# Reshaping a minibinder against a Knr4/Smi1-like protein

The binder covered a surface built largely from loops, where aromatic and acidic side chains surrounded a stretch of small residues. This surface belonged to a bacterial Knr4/Smi1-like domain-containing protein.

Target sequence: MDEFWTNSKYFTGPPLRDGMVQEAEALLGYKLPASYIALLQSRNGGTPIRDCFPTTTPTLWAKDHIALSGIRGVGGEWGIDSASLGSIPMIQEWGYPNIGIVIGECPSAGHDAVMLDYSLCGASGEPRVVHVETECSPLQVTFLASNFQSFINGLVSSDVYAAEV

Starting binder, 63 residues: MKKERIVKRFLKNQEAYAEFFSRHSGKTPEEEYERLKEILDDFLEVFKENEDEAIRKLNKDLR

Computed backbone of the complex, before any changes:
């Protein structure tokens, strides 16, 4: 539980309470993955200890991985459902594709992010997880995992890449 | 405008970024915070001349 999350307070919302998930689903128009909801029971958003994910193609961050500064929760200022900073503003104002939910923060001031992608499964399906870069033409979408559980299981420490001198 | 959105988001994340980069660089959060200030200042200077280049440089400098 605490082994997943750092001690950082950033991106953490209020304790997850009854109705918050349902309200977010209604607002966003998507069924949230059970594995995402289960993770949020331990902490409603935050910064993962294992904060990199391998890629087979180069990204804005690196030739062979991405970095995460946070995973969004539900509710609060940084929640996926936030009117000011949430998934809808990211899609409407920051050029992210309308394929699902912006769920992960990357350290780029809003120019890349991790999304749940429902375009292949529909709003009530099990979404895949992708990385999206918005400052390229066309937008670069990089597959990360087939579902959210696989995504969080596949996170690695940046130490894996620090050994490359 | 586009500049204002980027600056606002950068400033909201600045402490979180300092902690993030500190964990990866071995520098203190205070050292990373100062580096981030320099990056933002450079972004604003380049933005006066070329918006797309300023954004590309910002993202390059952050990593």
């Amino acid at each position: 539980m605490d082994e997943f999350w750092t001690n950082s307070k950033y991106f953490t919302g209020p304790p997850l309470r009854d109705g918050m998930v349902q309200e977010a689903e209604a607002l966003l128009g998507y069924k949230l993955p059970a594995s995402y909801i289960a993770l949020l029971q331990s902490r409603n958003g935050g910064t993962p200890i294992r904060d990199c994910f391998p890629t087979t193609t180069p990204t804005l961050w690196a030739k062979d991985h991405i970095a995460l500064s946070g995973i969004r929760g539900v509710g609060g200022e940084w929640g996926i459902d936030s009117a000011s900073l949430g998934s809808i503003p990211m899609i409407q104002e920051w050029g992210y594709p309308n394929i699902g939910i912006v769920i992960g923060e990357c350290p780029s001031a809003g120019h890349d992010a991790v999304m749940l992608d429902y375009s292949l499964c529909g709003a009530s399906g099990e979404p895949r997880v992708v990385h999206v870069e918005t400052e390229c033409s066309p937008l670069q979408v990089t597959f990360l995992a087939s579902n959210f559980q696989s995504f969080i299981n596949g996170l690695v420490s940046s130490d894996v890449y620090a050994a490359e001198v | 405008m586009k500049k204002e959105r980027i600056v606002k988001r950068f400033l909201k994340n600045q402490e979180a970024y300092a902690e993030f980069f500190s964990r990866h660089s071995g520098k203190t959060p205070e050292e990373e915070y100062e580096r981030l200030k320099e990056i933002l200042d450079d972004f604003l200077e380049v933005f006066k001349e070329n918006e797309d280049e300023a954004i590309r440089k910002l993202n390059k400098d952050l990593r």

Binder helix 1 ran from target W94, past Y10 and the P107–H111 loop, to W61 and D51. Helix 3 covered target L60, H111 and E135. All structures and binding effects here were computed, and only experiments could confirm them.

Each candidate carried one or more swaps in the parent, meaning the best binder up to that point.

## 1. H24E

Binder H24, late in helix 1, hydrogen-bonded to target D51 and S158. With glutamate there, predicted affinity decreased. The bond to S158 survived, but a carboxylate now sat near D51, and repulsion was the likely cost. The starting design remained the parent.

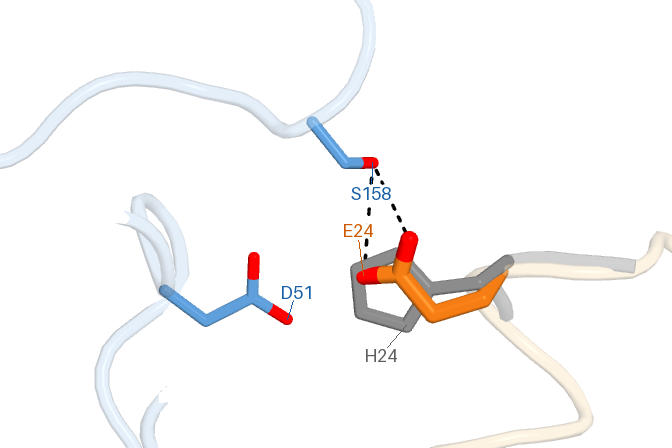
H24E beside target D51 and S158, with the old side chain gray, the new one orange and target residues blue. Dashes in these pictures mark polar contacts in a single prediction; the text follows the consensus of the predictions, so the two can differ.

## 2. R9H

Binder R9, in helix 1, lay against target M90, W94 and A109, forming a salt bridge with E105 while close to the positive R72. Histidine was favored by the calculation, and this candidate became the parent. The ring kept the nonpolar contacts, added target W78 and G110, and hydrogen-bonded to E105. A compact, mostly neutral ring probably filled this site without repelling R72.

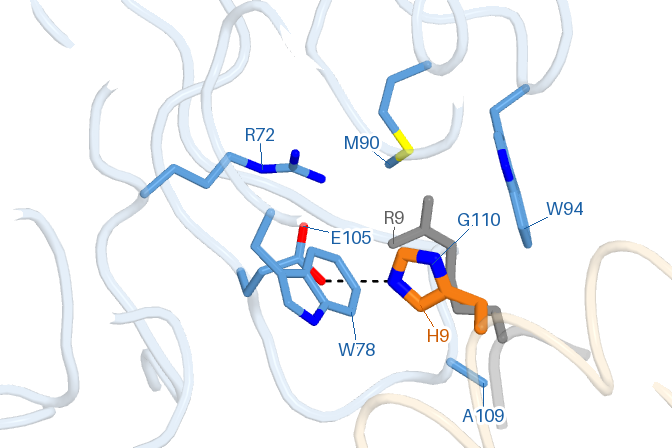
R9H among target R72, W78, M90, W94 and E105.

## 3. H9T

Threonine replaced the histidine that bonded to target E105 amid W78, M90 and W94. The predicted effect was negative, so H9 stayed. Threonine reached only target W94 and A109, apparently too short to fill the site or keep the hydrogen bond.

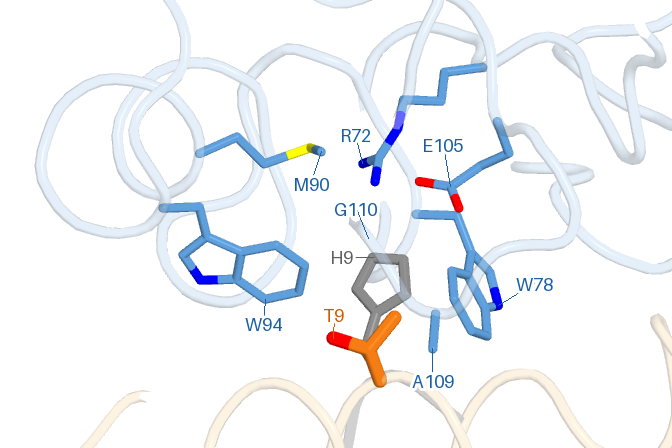
H9T with target W78, W94, E105 and A109.

## 4. E19D

On helix 1, binder E19 hydrogen-bonded to target S8 and leaned on Y10. Shortening it to aspartate left predicted affinity about the same, and the swap was not kept. The Y10 contact persisted without the S8 bond, suggesting that this bond contributed little.

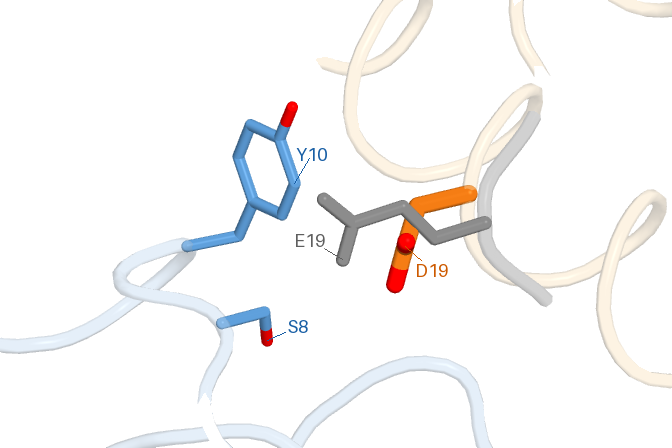
E19D near target S8 and Y10.

## 5. K8R

Binder K8, also in helix 1, only grazed target S84 and L85. The calculation was indifferent to arginine, and lysine stayed. Arginine brushed target E93 as well, but seemed too peripheral to matter.

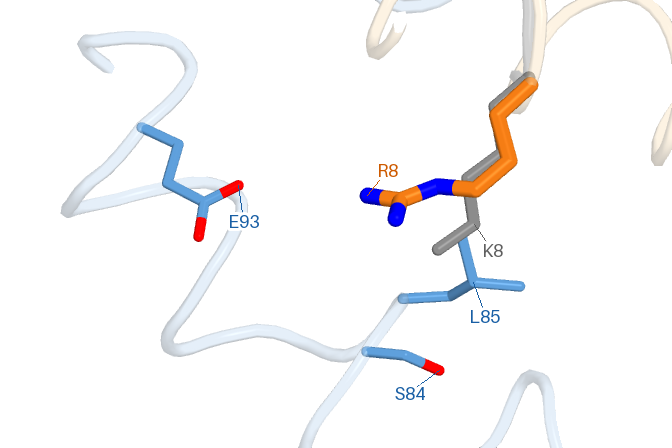
K8R beside target S84, L85 and E93.

## 6. F10I

Isoleucine replaced binder F10, whose ring rested on target A109. Predicted affinity fell sharply, and the swap was dropped. Isoleucine still touched A109, but binder H9 lost target M90 and its bond to E105, while binder N13 lost target W78. The phenylalanine may have helped seat this whole stretch of helix 1.

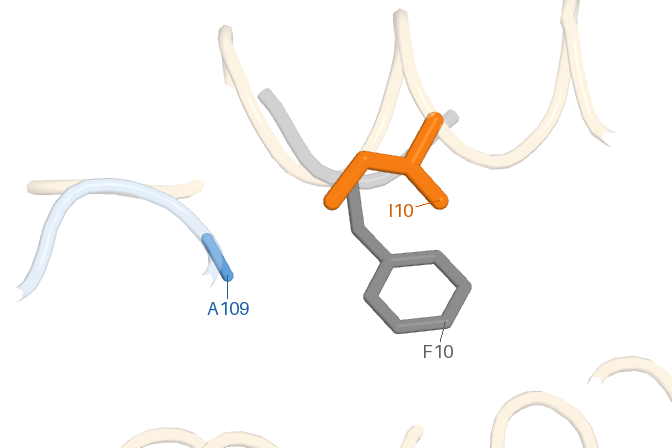
F10I next to target A109.

## 7. R5V+K12N+R23T

Along helix 1, binder R5 contacted target E93 and W94, binder K12 touched target W78 and paired with E77, and binder R23 paired with target D51. By the model, the triple swap was far less likely to bind, and the parent stood. No reliable placement emerged for the binder. Removing positive charges that faced acidic residues plausibly hurt, although no single swap could be blamed.

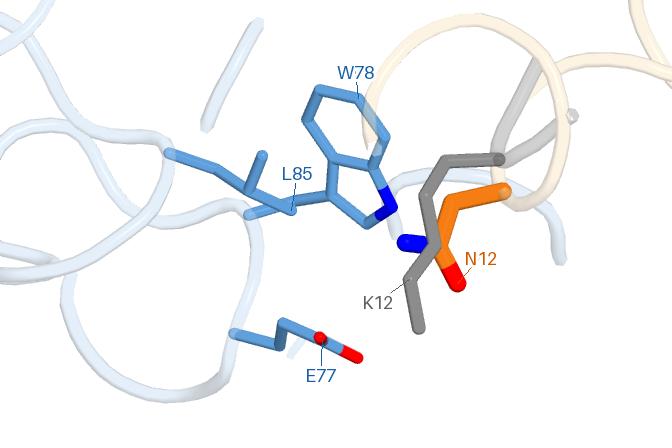
K12N, one of the three swaps, with target E77, W78 and L85.

## 8. F21A

Binder F21 lay against target W61 and P107. Cutting it back to alanine was strongly disfavored by the calculation, so F21 stayed. The complex could not be modelled with confidence, leaving no contacts to interpret. The ring may have supported the interface, the binder's own fold, or both.

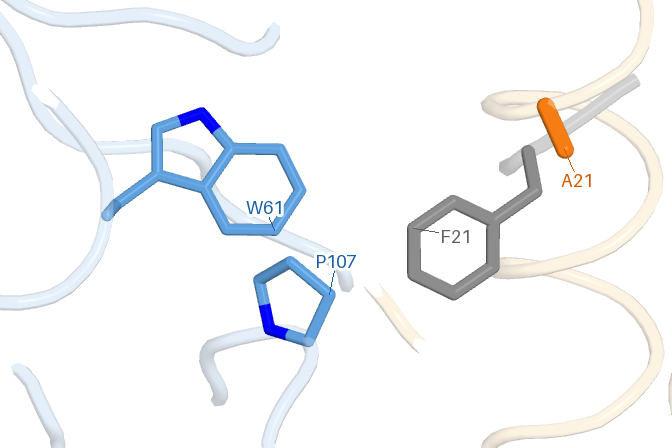
F21A beside target W61 and P107.

## 9. H24R

In the current parent, binder H24 touched and hydrogen-bonded to target S158. Arginine brought a large increase in predicted affinity and was carried forward. It traded S158 for a salt bridge with target D51, which binder R23 also engaged. Together with the glutamate result, this pointed to charge complementarity as the main demand on position 24.

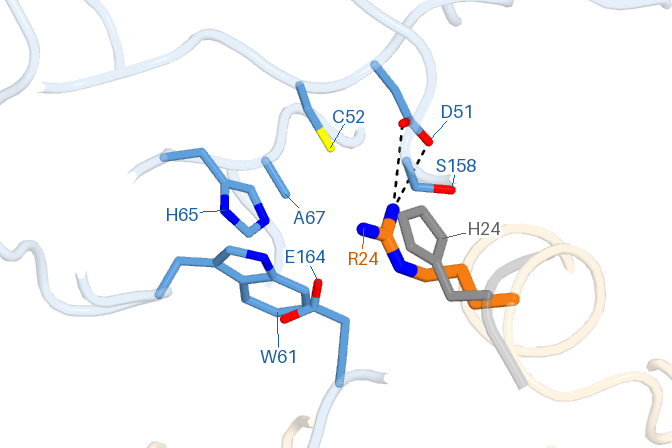
H24R with target D51, W61 and S158.

## 10. N13A+E15D+N59L

In helix 1, binder N13 touched target W78 and hydrogen-bonded to E105, while binder E15 bonded to target Y10. In helix 3, binder N59 met target L60 and bonded to H111. Predicted affinity was higher with the three swaps, and all passed into the parent.

Those hydrogen bonds disappeared, but A13 still touched target W78 and D15 still touched target Y10. L59 spread across target L60, S108, H111 and E135. Binder Y17 also gained contacts, including a bond to the backbone of target C106. Better nonpolar packing may have outweighed the lost bonds, but the credit belonged to the set.

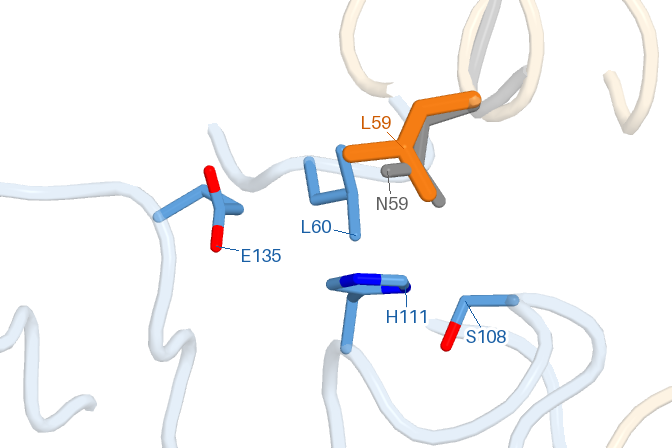
N59L, one of the three swaps, among target L60, S108, H111 and E135.

## 11. D15E

Binder D15, lying against target Y10, was returned to glutamate. Predicted affinity was essentially unchanged, and the parent kept aspartate. Either acid reached Y10, so E15D probably had little part in the preceding gain.

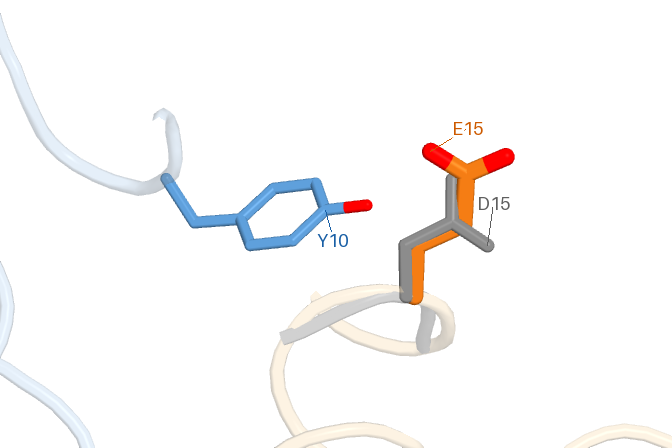
D15E next to target Y10.

## 12. R63K

The binder's terminal R63 made only glancing contact with target L60 and W61. Lysine had a neutral predicted effect and was not adopted. It bonded to the L60 backbone and lay against W61, but such contacts may be worth little at a potentially mobile chain end.

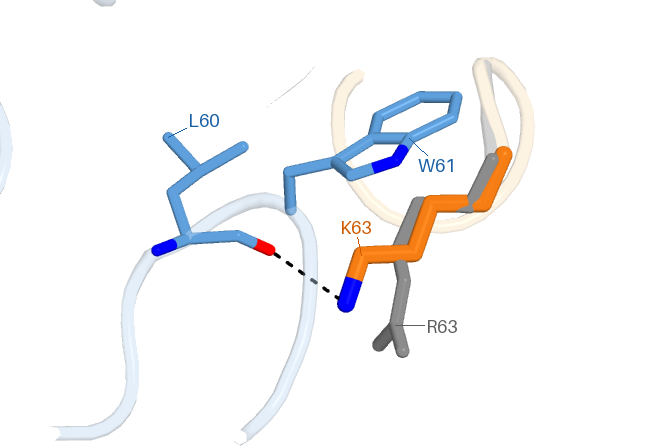
R63K near target L60 and W61.

## 13. H9R

This candidate restored arginine in place of binder H9, which bonded to target E105 and touched W78, M90, W94, A109 and G110. The calculation disfavored the reversal, and histidine remained. Arginine lost W78, E105 and G110 and again approached target R72, supporting the earlier reading about fit and charge.

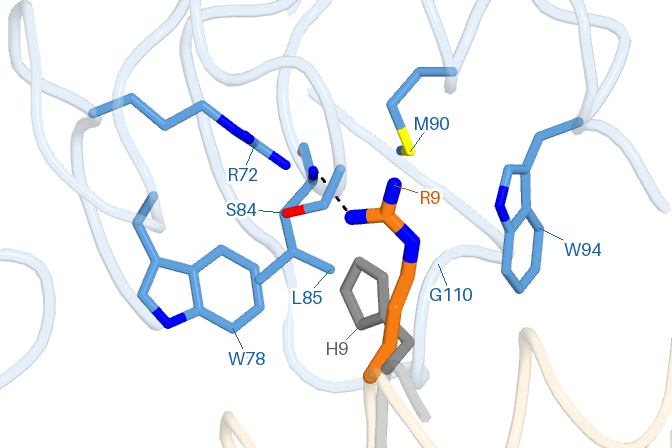
H9R among target R72, W78, M90 and W94.

## 14. Y17V

Midway along helix 1, binder Y17 contacted target S69, P107 and A109 and hydrogen-bonded to the backbone at C106 and A109. Valine gave lower predicted affinity and was discarded. Only the P107 contact remained, presumably because valine had neither the reach nor the hydroxyl to engage the loop backbone.

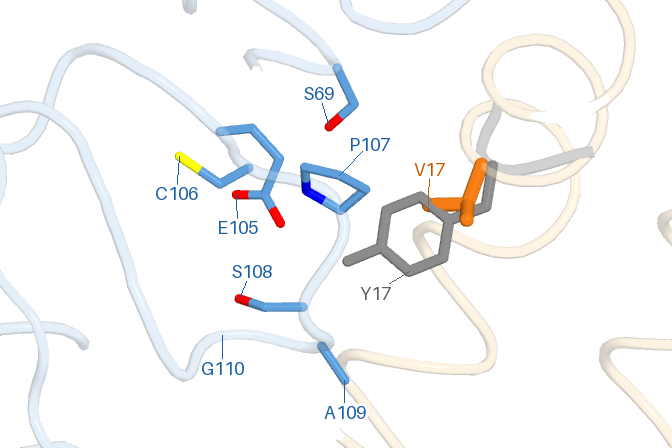
Y17V with target S69, C106, P107 and A109.

## 15. V46I

Binder V46 sat in helix 2, without any persistent target contact. By the model, the isoleucine candidate was about as likely to bind as the parent, which was retained. Isoleucine did not engage the target either, and the binder seemed to accommodate the extra carbon.

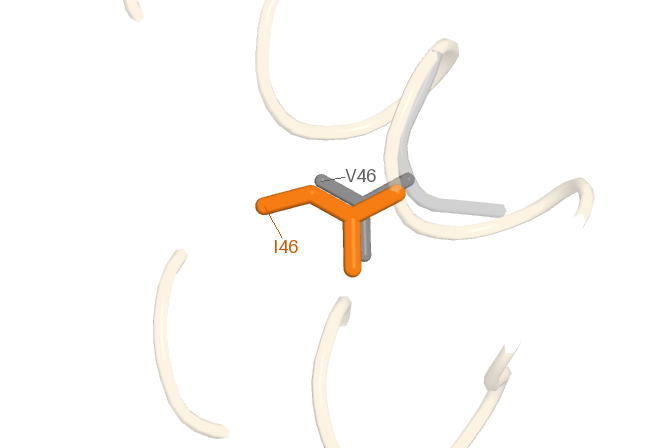
V46I, with no target residue near enough to be drawn.

## 16. F20L+F21A+L59Y

Binder F20 nestled among target W61, A67, L68 and P107, while its neighbor F21 now only skimmed W61 and P107. Binder L59 covered target L60, S108, H111 and E135. The predicted effect of changing all three was strongly negative, and none was kept.

L20 touched only target D51 and P107, A21 had no lasting contact, and Y59 exchanged target E135 for D112. Losing both rings near W61 was a plausible cause. F21A had been very damaging alone in an earlier parent, so the cost of the other two swaps remained unclear.

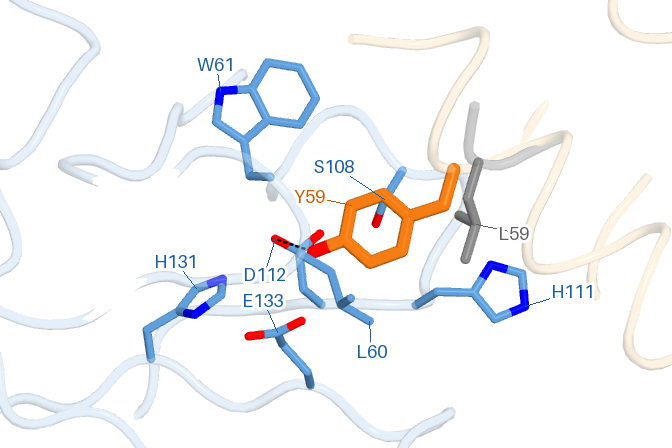
L59Y, one of the three swaps, with target L60, S108, H111 and D112.

## 17. L59F

Phenylalanine replaced binder L59 against target L60, S108, H111 and E135. Predicted affinity decreased, and leucine stayed. The ring touched the same residues, so the contacts did not explain the loss; its larger, flatter shape may have fitted less well.

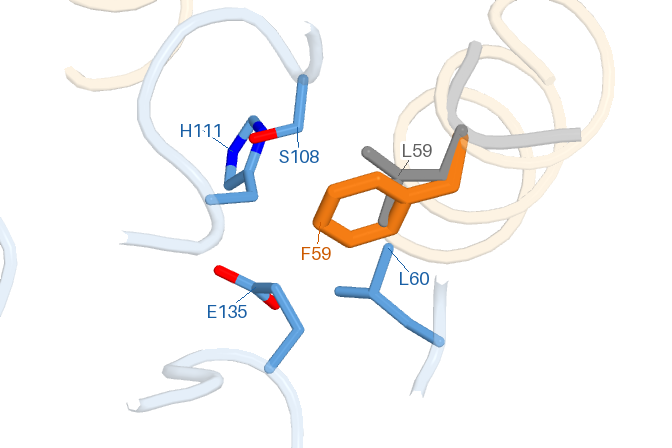
L59F among target L60, S108, H111 and E135.

## What the predictions favored

The best design was candidate 10, which carried R9H+N13A+E15D+H24R+N59L relative to the start. Its predicted affinity was far higher than that of the starting binder, and its interface was modelled with confidence.

Final sequence: MKKERIVKHFLKAQDAYAEFFSRRSGKTPEEEYERLKEILDDFLEVFKENEDEAIRKLLKDLR

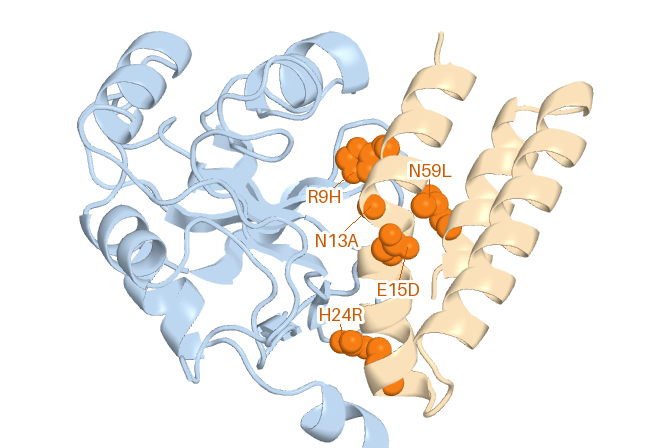
The final complex, with the target pale blue, the binder pale orange and side chains that differ from the start as orange spheres.

Binder helix 1 carried most of the interface. The predictions favored histidine at position 9, bonded to target E105 beside W78 and W94, and tyrosine at 17, reaching the target's loop backbone. They also favored phenylalanine at 10 and 21, despite modest direct contacts, and arginine at 24, opposite target D51. On helix 3, leucine was preferred to phenylalanine at 59.

Evidence for a small residue at binder position 13, an aromatic ring at 20 and positive charges at 5, 12 and 23 was less direct, because these changed only in combinations. Conservative swaps at 8, 15, 19, 46 and 63 made little predicted difference.

The calculations disfavored an acid facing target D51, an arginine or a short threonine in the site near target R72, trimming the binder's aromatic side chains, and removing its basic contacts together.